# Side-chain changes in a minibinder against a FAS1-like dehydratase domain

The target was a FAS1-like dehydratase domain-containing protein from Cellvibrionales.

Target sequence: MLQSDTLEQYLGGDCGPYRAWDAVNAAMIRHWCEAMGDDNPIYTDVEAAQAAGFSGVVAPPAMLQAWTMAGYAGEAAPGSTDANPMAVLPVLEEAGYPAIVAVNCEQEYARPIVEGDEIYHRSTIESISTEKTTALGVGFFVTQLCSYYNQRDELVGTMRFRVFKYRPHEATL

Starting binder sequence: MARLRIDYEETPDELTLSVRKEGPLDDVFAPFHIFRDPDGPRLALIAVNLKTGRVYVILSKFV

The predicted pose of the binder on its target:
Amino acid sequence: MLQSDTLEQYLGGDCGPYRAWDAVNAAMIRHWCEAMGDDNPIYTDVEAAQAAGFSGVVAPPAMLQAWTMAGYAGEAAPGSTDANPMAVLPVLEEAGYPAIVAVNCEQEYARPIVEGDEIYHRSTIESISTEKTTALGVGFFVTQLCSYYNQRDELVGTMRFRVFKYRPHEATL
Amino acid sequence: MARLRIDYEETPDELTLSVRKEGPLDDVFAPFHIFRDPDGPRLALIAVNLKTGRVYVILSKFV
């Protein structure tokens, strides 16, 4: 039986930093904008960005999480922690909740990100539900809050990632 | 301040994203999702342009 005080130790905290491999750069922005069909000139034309008051091209807000993703191999960028920001998930796995699905995301954009910024994020487990039964099975909702910062430690945005970690219902014939 | 909420609905054949936005946002958004790879779950960033239907996916180690 999984006890609530066991899970409570994973709530809160401050896990990080998780640093970007590269400073915000025009090449990655250009590839993103071409793929997305986004022709806003402040993302690709330095003169347009400077006329709008920025020191260089602006990253589209939707790229917020992209800068600090560790990549497919998962090698942490220099200066990053190697800690697991979702350490409760292995605990739930061993307790008999093997399945996982994404439930939702919430994002807030607080400050523009510009070429040359060095982005990092910090993570906390904002909430863990009591055990819930859904159509999928029996398990726990876990909410991760990621807070993103620039090289001046100014908040640029947040992302809440909510997952359901569960034991599936038995299939019915 | 601009805010975005994306709710997921997934079946074996389909992933549906329901987007709610507040404030002046472009029609491009890029939530995290969990992609299932044979060697375990991956963190996916799924960028979507609502006007064109274009999709761009970045995969990373989940944890």

All structures and changes in binding described here were predicted by computation, and none was measured.

## Trial 1: L4H + K61T

Binder L4, in the first strand, paired its backbone with target Q107 and lay against that residue. Binder K61, in the last strand, paired with target G71 and touched G74. The variant was predicted to bind much worse, so the starting design remained the running best.

H4 kept the pairing and hydrogen-bonded to target Y109, but T61 made no lasting contact, and binder D37 lost its bond to target Y72. A loosened last strand may explain the decline, although neither change was tested alone.

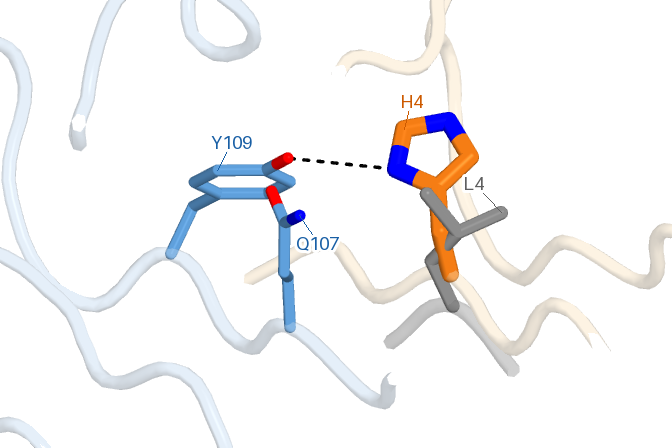
L4H beside target Q107 and Y109, with the old side chain in gray, the new one in orange and target residues in blue. Dashes in these pictures mark polar contacts in a single prediction; the text follows the consensus of the predictions, so the two can differ.

## Trial 2: F32Q

Binder F32, in the third strand, rested against target Q65, M69, M159 and F161. With glutamine in its place, predicted affinity rose, and the variant became the running best.

Q32 still met target M159 and F161 but no longer leaned on Q65 or M69. The site mixes polar and nonpolar groups, so a slimmer, polar side chain may suit it better than an aromatic ring.

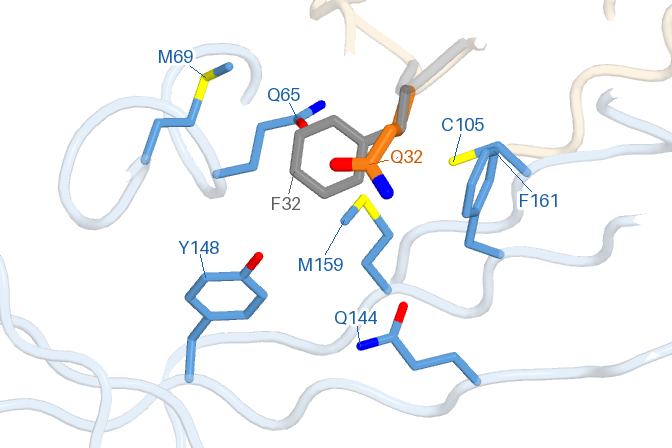
F32Q among target Q65, M69, M159, F161 and their neighbours.

## Trial 3: R5Y + Y8D + S60L

Binder R5 formed a salt bridge with target E106, while binder Y8 lay across target A102 to C105 and paired with V103. Binder S60 hydrogen-bonded to the backbone of target G71. Computed binding went down sharply, and the changes were dropped.

The binder could no longer be placed reliably on the target. Trading a broad ring for a small, charged aspartate is a plausible cause, though the other changes may have contributed.

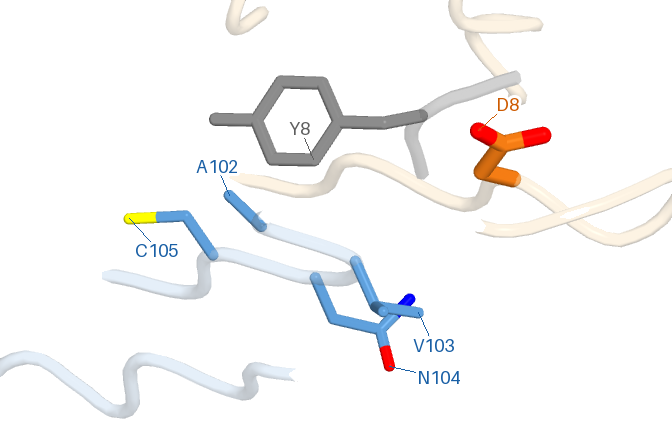
Y8D beside target A102, V103, N104 and C105.

## Trial 4: A2E + R5E + D37P

Binder A2 paired its backbone with target Y109, R5 bridged to target E106, and the binder's loop residue D37 hydrogen-bonded to target Y72. Predicted binding was far weaker, leaving the running best in place.

E2 kept its pairing, but P37 lost steady contact, and binder R36 and R42 lost bonds to the target backbone. E5 now set a negative charge beside target E106, and that repulsion probably contributed.

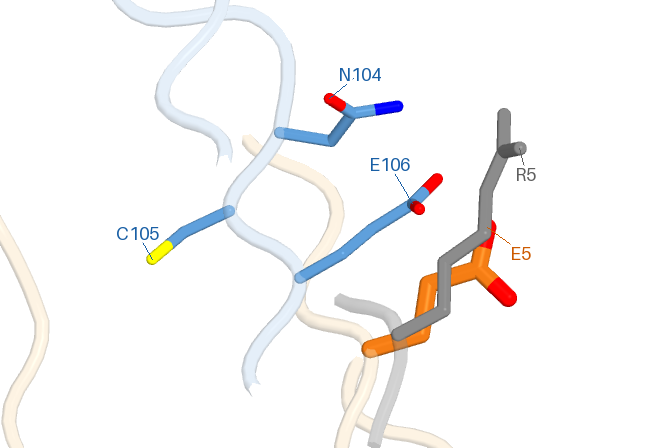
R5E beside target N104, C105 and E106.

## Trial 5: R3L + V48A + F62L

Binder R3 made a salt bridge with target E108, V48 grazed target M36, and F62 rested on target L89 and I100. Predicted affinity fell steeply, and the set was discarded.

L3 still touched target E108 but could not complement its charge. A48 remained marginal, and L62 had no stable partner. The lost salt bridge may have mattered, as may weaker packing within the binder around the smaller A48.

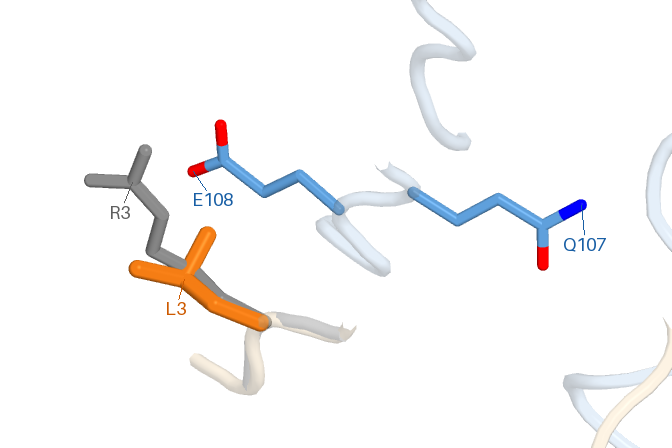
R3L next to target Q107 and E108.

## Trial 6: L4D + L25R

Binder L4 paired with target Q107, and L25, in a binder loop, leaned on target Y109. This variant was predicted to bind much worse and was not kept.

No dependable binding geometry emerged. Both changes put charges where leucines had been, and the cost of stripping water from them could have disfavored the interface.

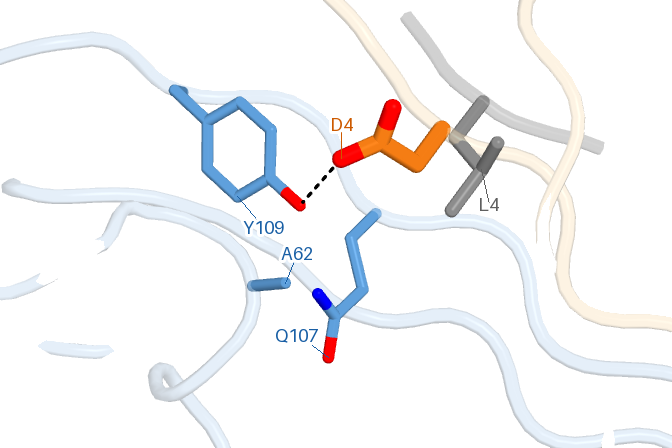
L4D with target A62, Q107 and Y109.

## Trial 7: V28Y + S60M

Binder V28, in the third strand, touched M36 on a target helix, and binder S60 bonded to the backbone of target G71. Computed binding went down, so the running best stood.

Y28 spread over target W32, M36, D38 and A62 and hydrogen-bonded to D38. M60 touched target M69 but gave up serine's hydrogen bond, and binder A30 and R42 also lost bonds. Those losses may have outweighed any benefit from the ring.

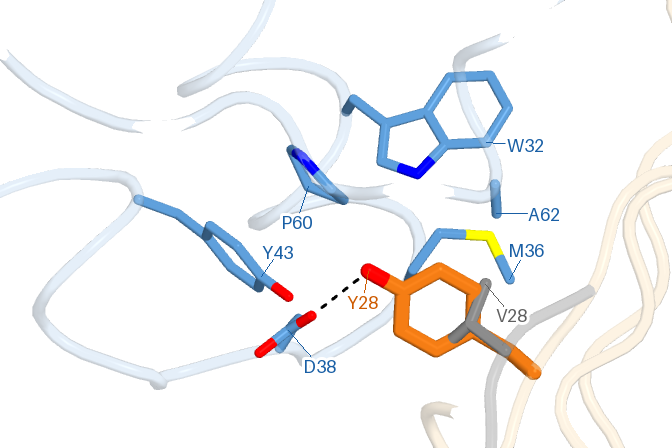
V28Y among target W32, M36, D38, Y43, P60 and A62.

## Trial 8: L43T + R54L

Binder L43, in the fourth strand, lay against target F161. Binder R54, in the fifth, touched target M36 and hydrogen-bonded to the backbone of E34 and A35. Predicted binding was weaker, and neither change was retained.

T43 only brushed target Q65 and M69, while L54 kept the M36 contact without the bonds. Arginine probably suits the exposed carbonyls at the end of this target helix, though the lost packing against F161 could also matter.

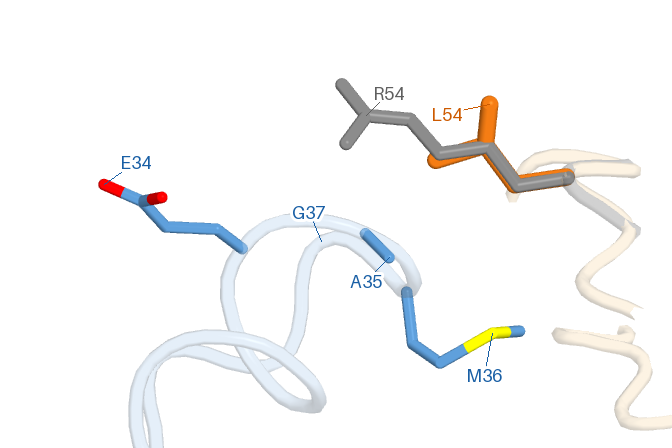
R54L beside target E34, A35, M36 and G37.

## Trial 9: F29V + D37M

Binder F29 had only a glancing contact with target A62, and binder D37 hydrogen-bonded to target Y72. The variant was predicted to bind better and became the running best.

V29 stayed peripheral, and M37 scarcely reached Y72. Binder D39 took over the bond to that tyrosine, and binder S60 gained contact with target M69. The benefit may have been indirect, since the new side chains' own contacts do not explain it.

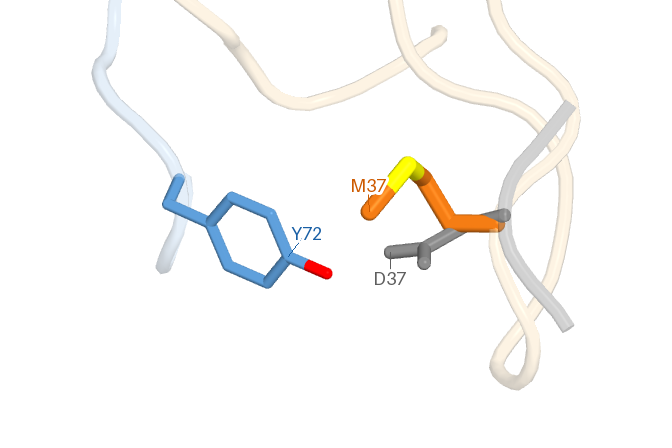
D37M near target Y72.

## Trial 10: I6H + H33F + L59Y

Binder I6 paired its backbone with target C105, H33 touched target A102, and L59 lay against target Y72. Predicted affinity fell a long way, and all three changes were dropped.

The modelled placement was too uncertain to read contacts from. A polar histidine in the middle of the pairing strand may have disturbed it, but its effect cannot be separated from the others.

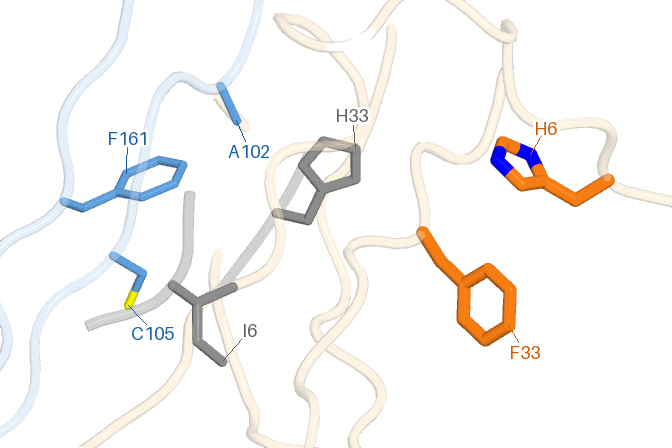
H33F and I6H, laid onto the earlier design's pose, with target A102, C105 and F161.

## Trial 11: Y8F + M37D

Binder Y8 covered target A102 to C105, while M37 lay at the fringe of target Y72. Computed binding was essentially unchanged, and the running best was retained.

F8 preserved the packing and the pairing with target V103, suggesting that the tyrosine hydroxyl was dispensable. D37 reclaimed the bond to target Y72 from binder D39, apparently an even exchange.

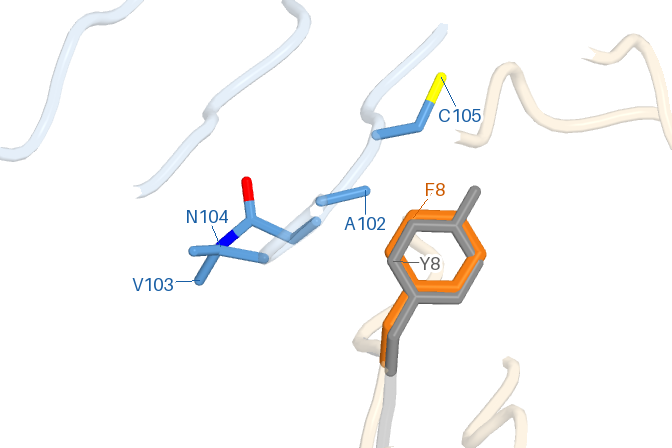
Y8F against target A102, V103, N104 and C105.

## Trial 12: Q32W

Binder Q32 sat against target M159 and F161. With tryptophan there, predicted binding was weaker, so glutamine stayed.

The indole kept both contacts and also reached target Q65 and C146. Both aromatic residues tried here touched more of the target than glutamine yet fared worse, which suggests crowding or a preference for a polar group.

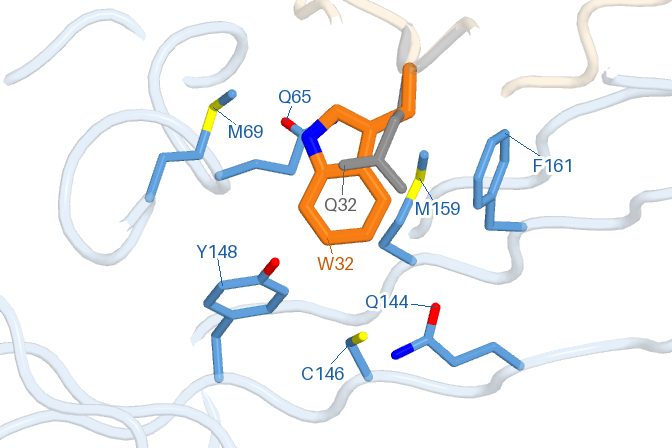
Q32W among target Q65, C146, M159, F161 and their neighbours.

## Trial 13: A2L + R5M

Binder A2 paired with target Y109. Binder R5 bridged to target E106 but also lay near the positive charge of target R162. Predicted affinity held about level, and the changes were not carried forward.

L2 kept the pairing and added packing against Y109. M5 still touched E106, shedding both the attraction and the repulsion. This salt bridge therefore seems dispensable, although the leucine could have masked a loss.

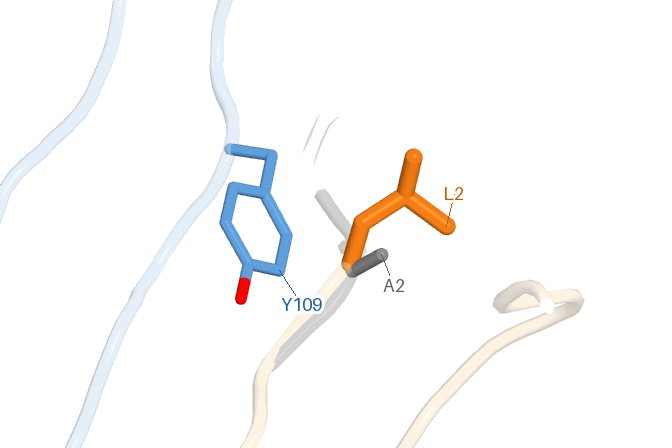
A2L beside target Y109.

## Trial 14: Q32K + V48I + S60A

Binder Q32 met target M159 and F161, and V48 skimmed target M36. Binder S60 touched target M69 and G71 and bonded to the backbone of A70 and G71. Computed binding went far down, and the running best was unchanged.

The prediction gave no trustworthy arrangement of the complex. Burying a lysine charge beside nonpolar residues and removing serine's hydroxyl are both plausible causes.

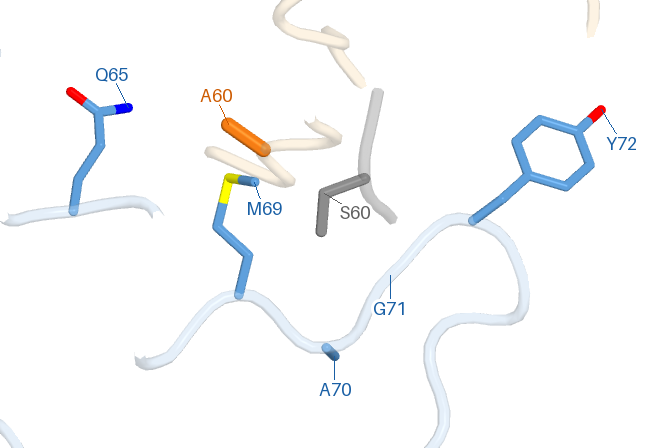
S60A with target Q65, M69, A70, G71 and Y72.

## Trial 15: M1T + A2W

At the binder's N terminus, M1 touched target A110 and A2 paired with target Y109. The variant was predicted to bind far worse and was set aside.

T1 shifted to target E108, W2 kept the pairing and lay against Y109, and binder V63 lost contact with target M86. These modest differences do not account for so large a decline.

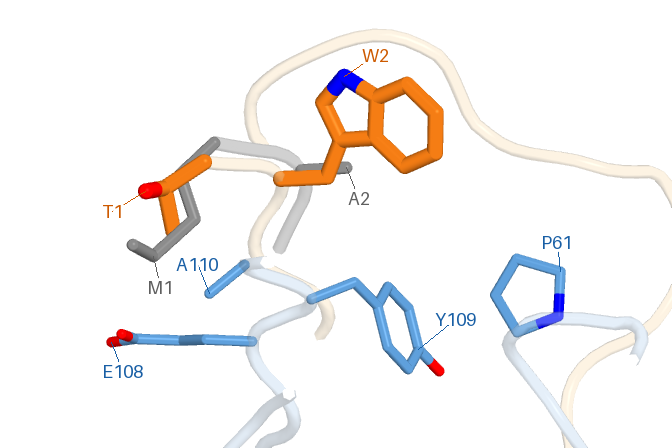
A2W and M1T near target P61, E108, Y109 and A110.

## Trial 16: V28D + I58V

Binder V28 and I58 rested against target M36 and M69, respectively. Predicted binding was much weaker, and both changes were rejected.

The binder's position became uncertain. Aspartate would be a poor partner for methionine and might be repelled by nearby target D38, while the shorter V58 may have loosened the packing.

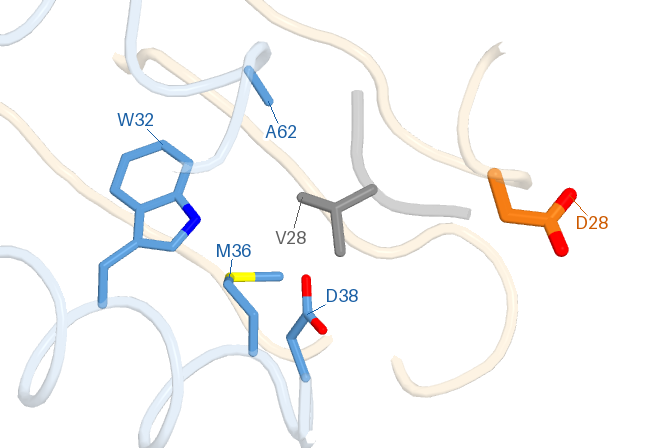
V28D, laid onto the earlier design's pose, with target W32, M36, D38 and A62.

## Trial 17: V28W + P31G + F62P

Binder V28 touched target M36, P31 lay on target C105, and F62 met target L89 and I100. Predicted affinity rose, making this variant the running best.

W28 spread across target W32, M36, D38, P60 and A62 and hydrogen-bonded to D38. G31 made only faint contacts, and P62 none that persisted. A backbone hydrogen bond to target Q65 passed from binder A30 to Q32. The indole's broad fit may have helped, perhaps with glycine letting the strand adjust. However, tyrosine had made similar contacts in a variant that fared worse, and no single change can be credited.

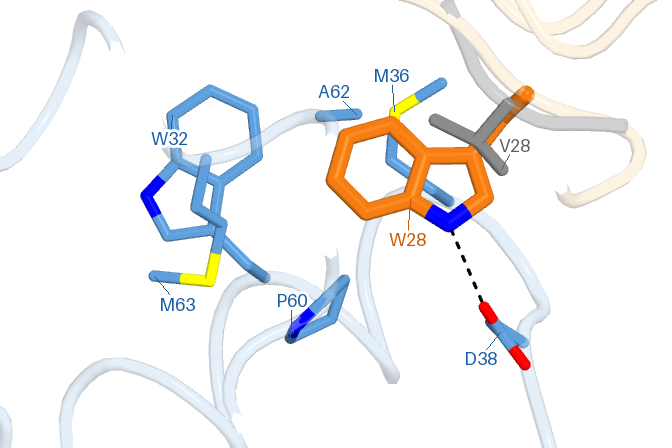
V28W among target W32, M36, D38, P60, A62 and M63.

## What this target wants from a binder

The best design overall came from trial 17 and carried V28W + F29V + P31G + F32Q + D37M + F62P. It was predicted to bind far better than the start, with a confidently modelled interface.

Final binder sequence: MARLRIDYEETPDELTLSVRKEGPLDDWVAGQHIFRMPDGPRLALIAVNLKTGRVYVILSKPV

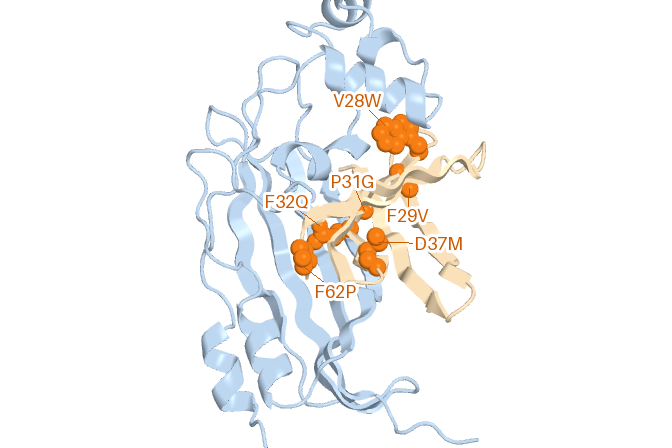
The final complex, with the target in pale blue, the binder in pale orange and side chains that differ from the start as orange spheres.

The predictions favored a binder strand whose positions 2, 4, 6 and 8 paired with target Y109, Q107, C105 and V103. The better designs kept arginine at binder position 3, nonpolar side chains at 4, 6 and 25, and an aromatic ring at 8. Against the target's helices and loops, they kept binder L45 and I58 for packing, and R54 and S60 for hydrogen bonds to the backbone.

The clearest preference, isolated by single changes, was for glutamine over phenylalanine or tryptophan at binder position 32. Tryptophan at 28 was favored in company with G31 and P62.

Combined changes, which give less certain evidence, argued against acidic residues at binder positions 4, 5, 8 and 28, positive charges at 25 and 32, and replacing S60. Wider contact alone did not ensure stronger predicted binding.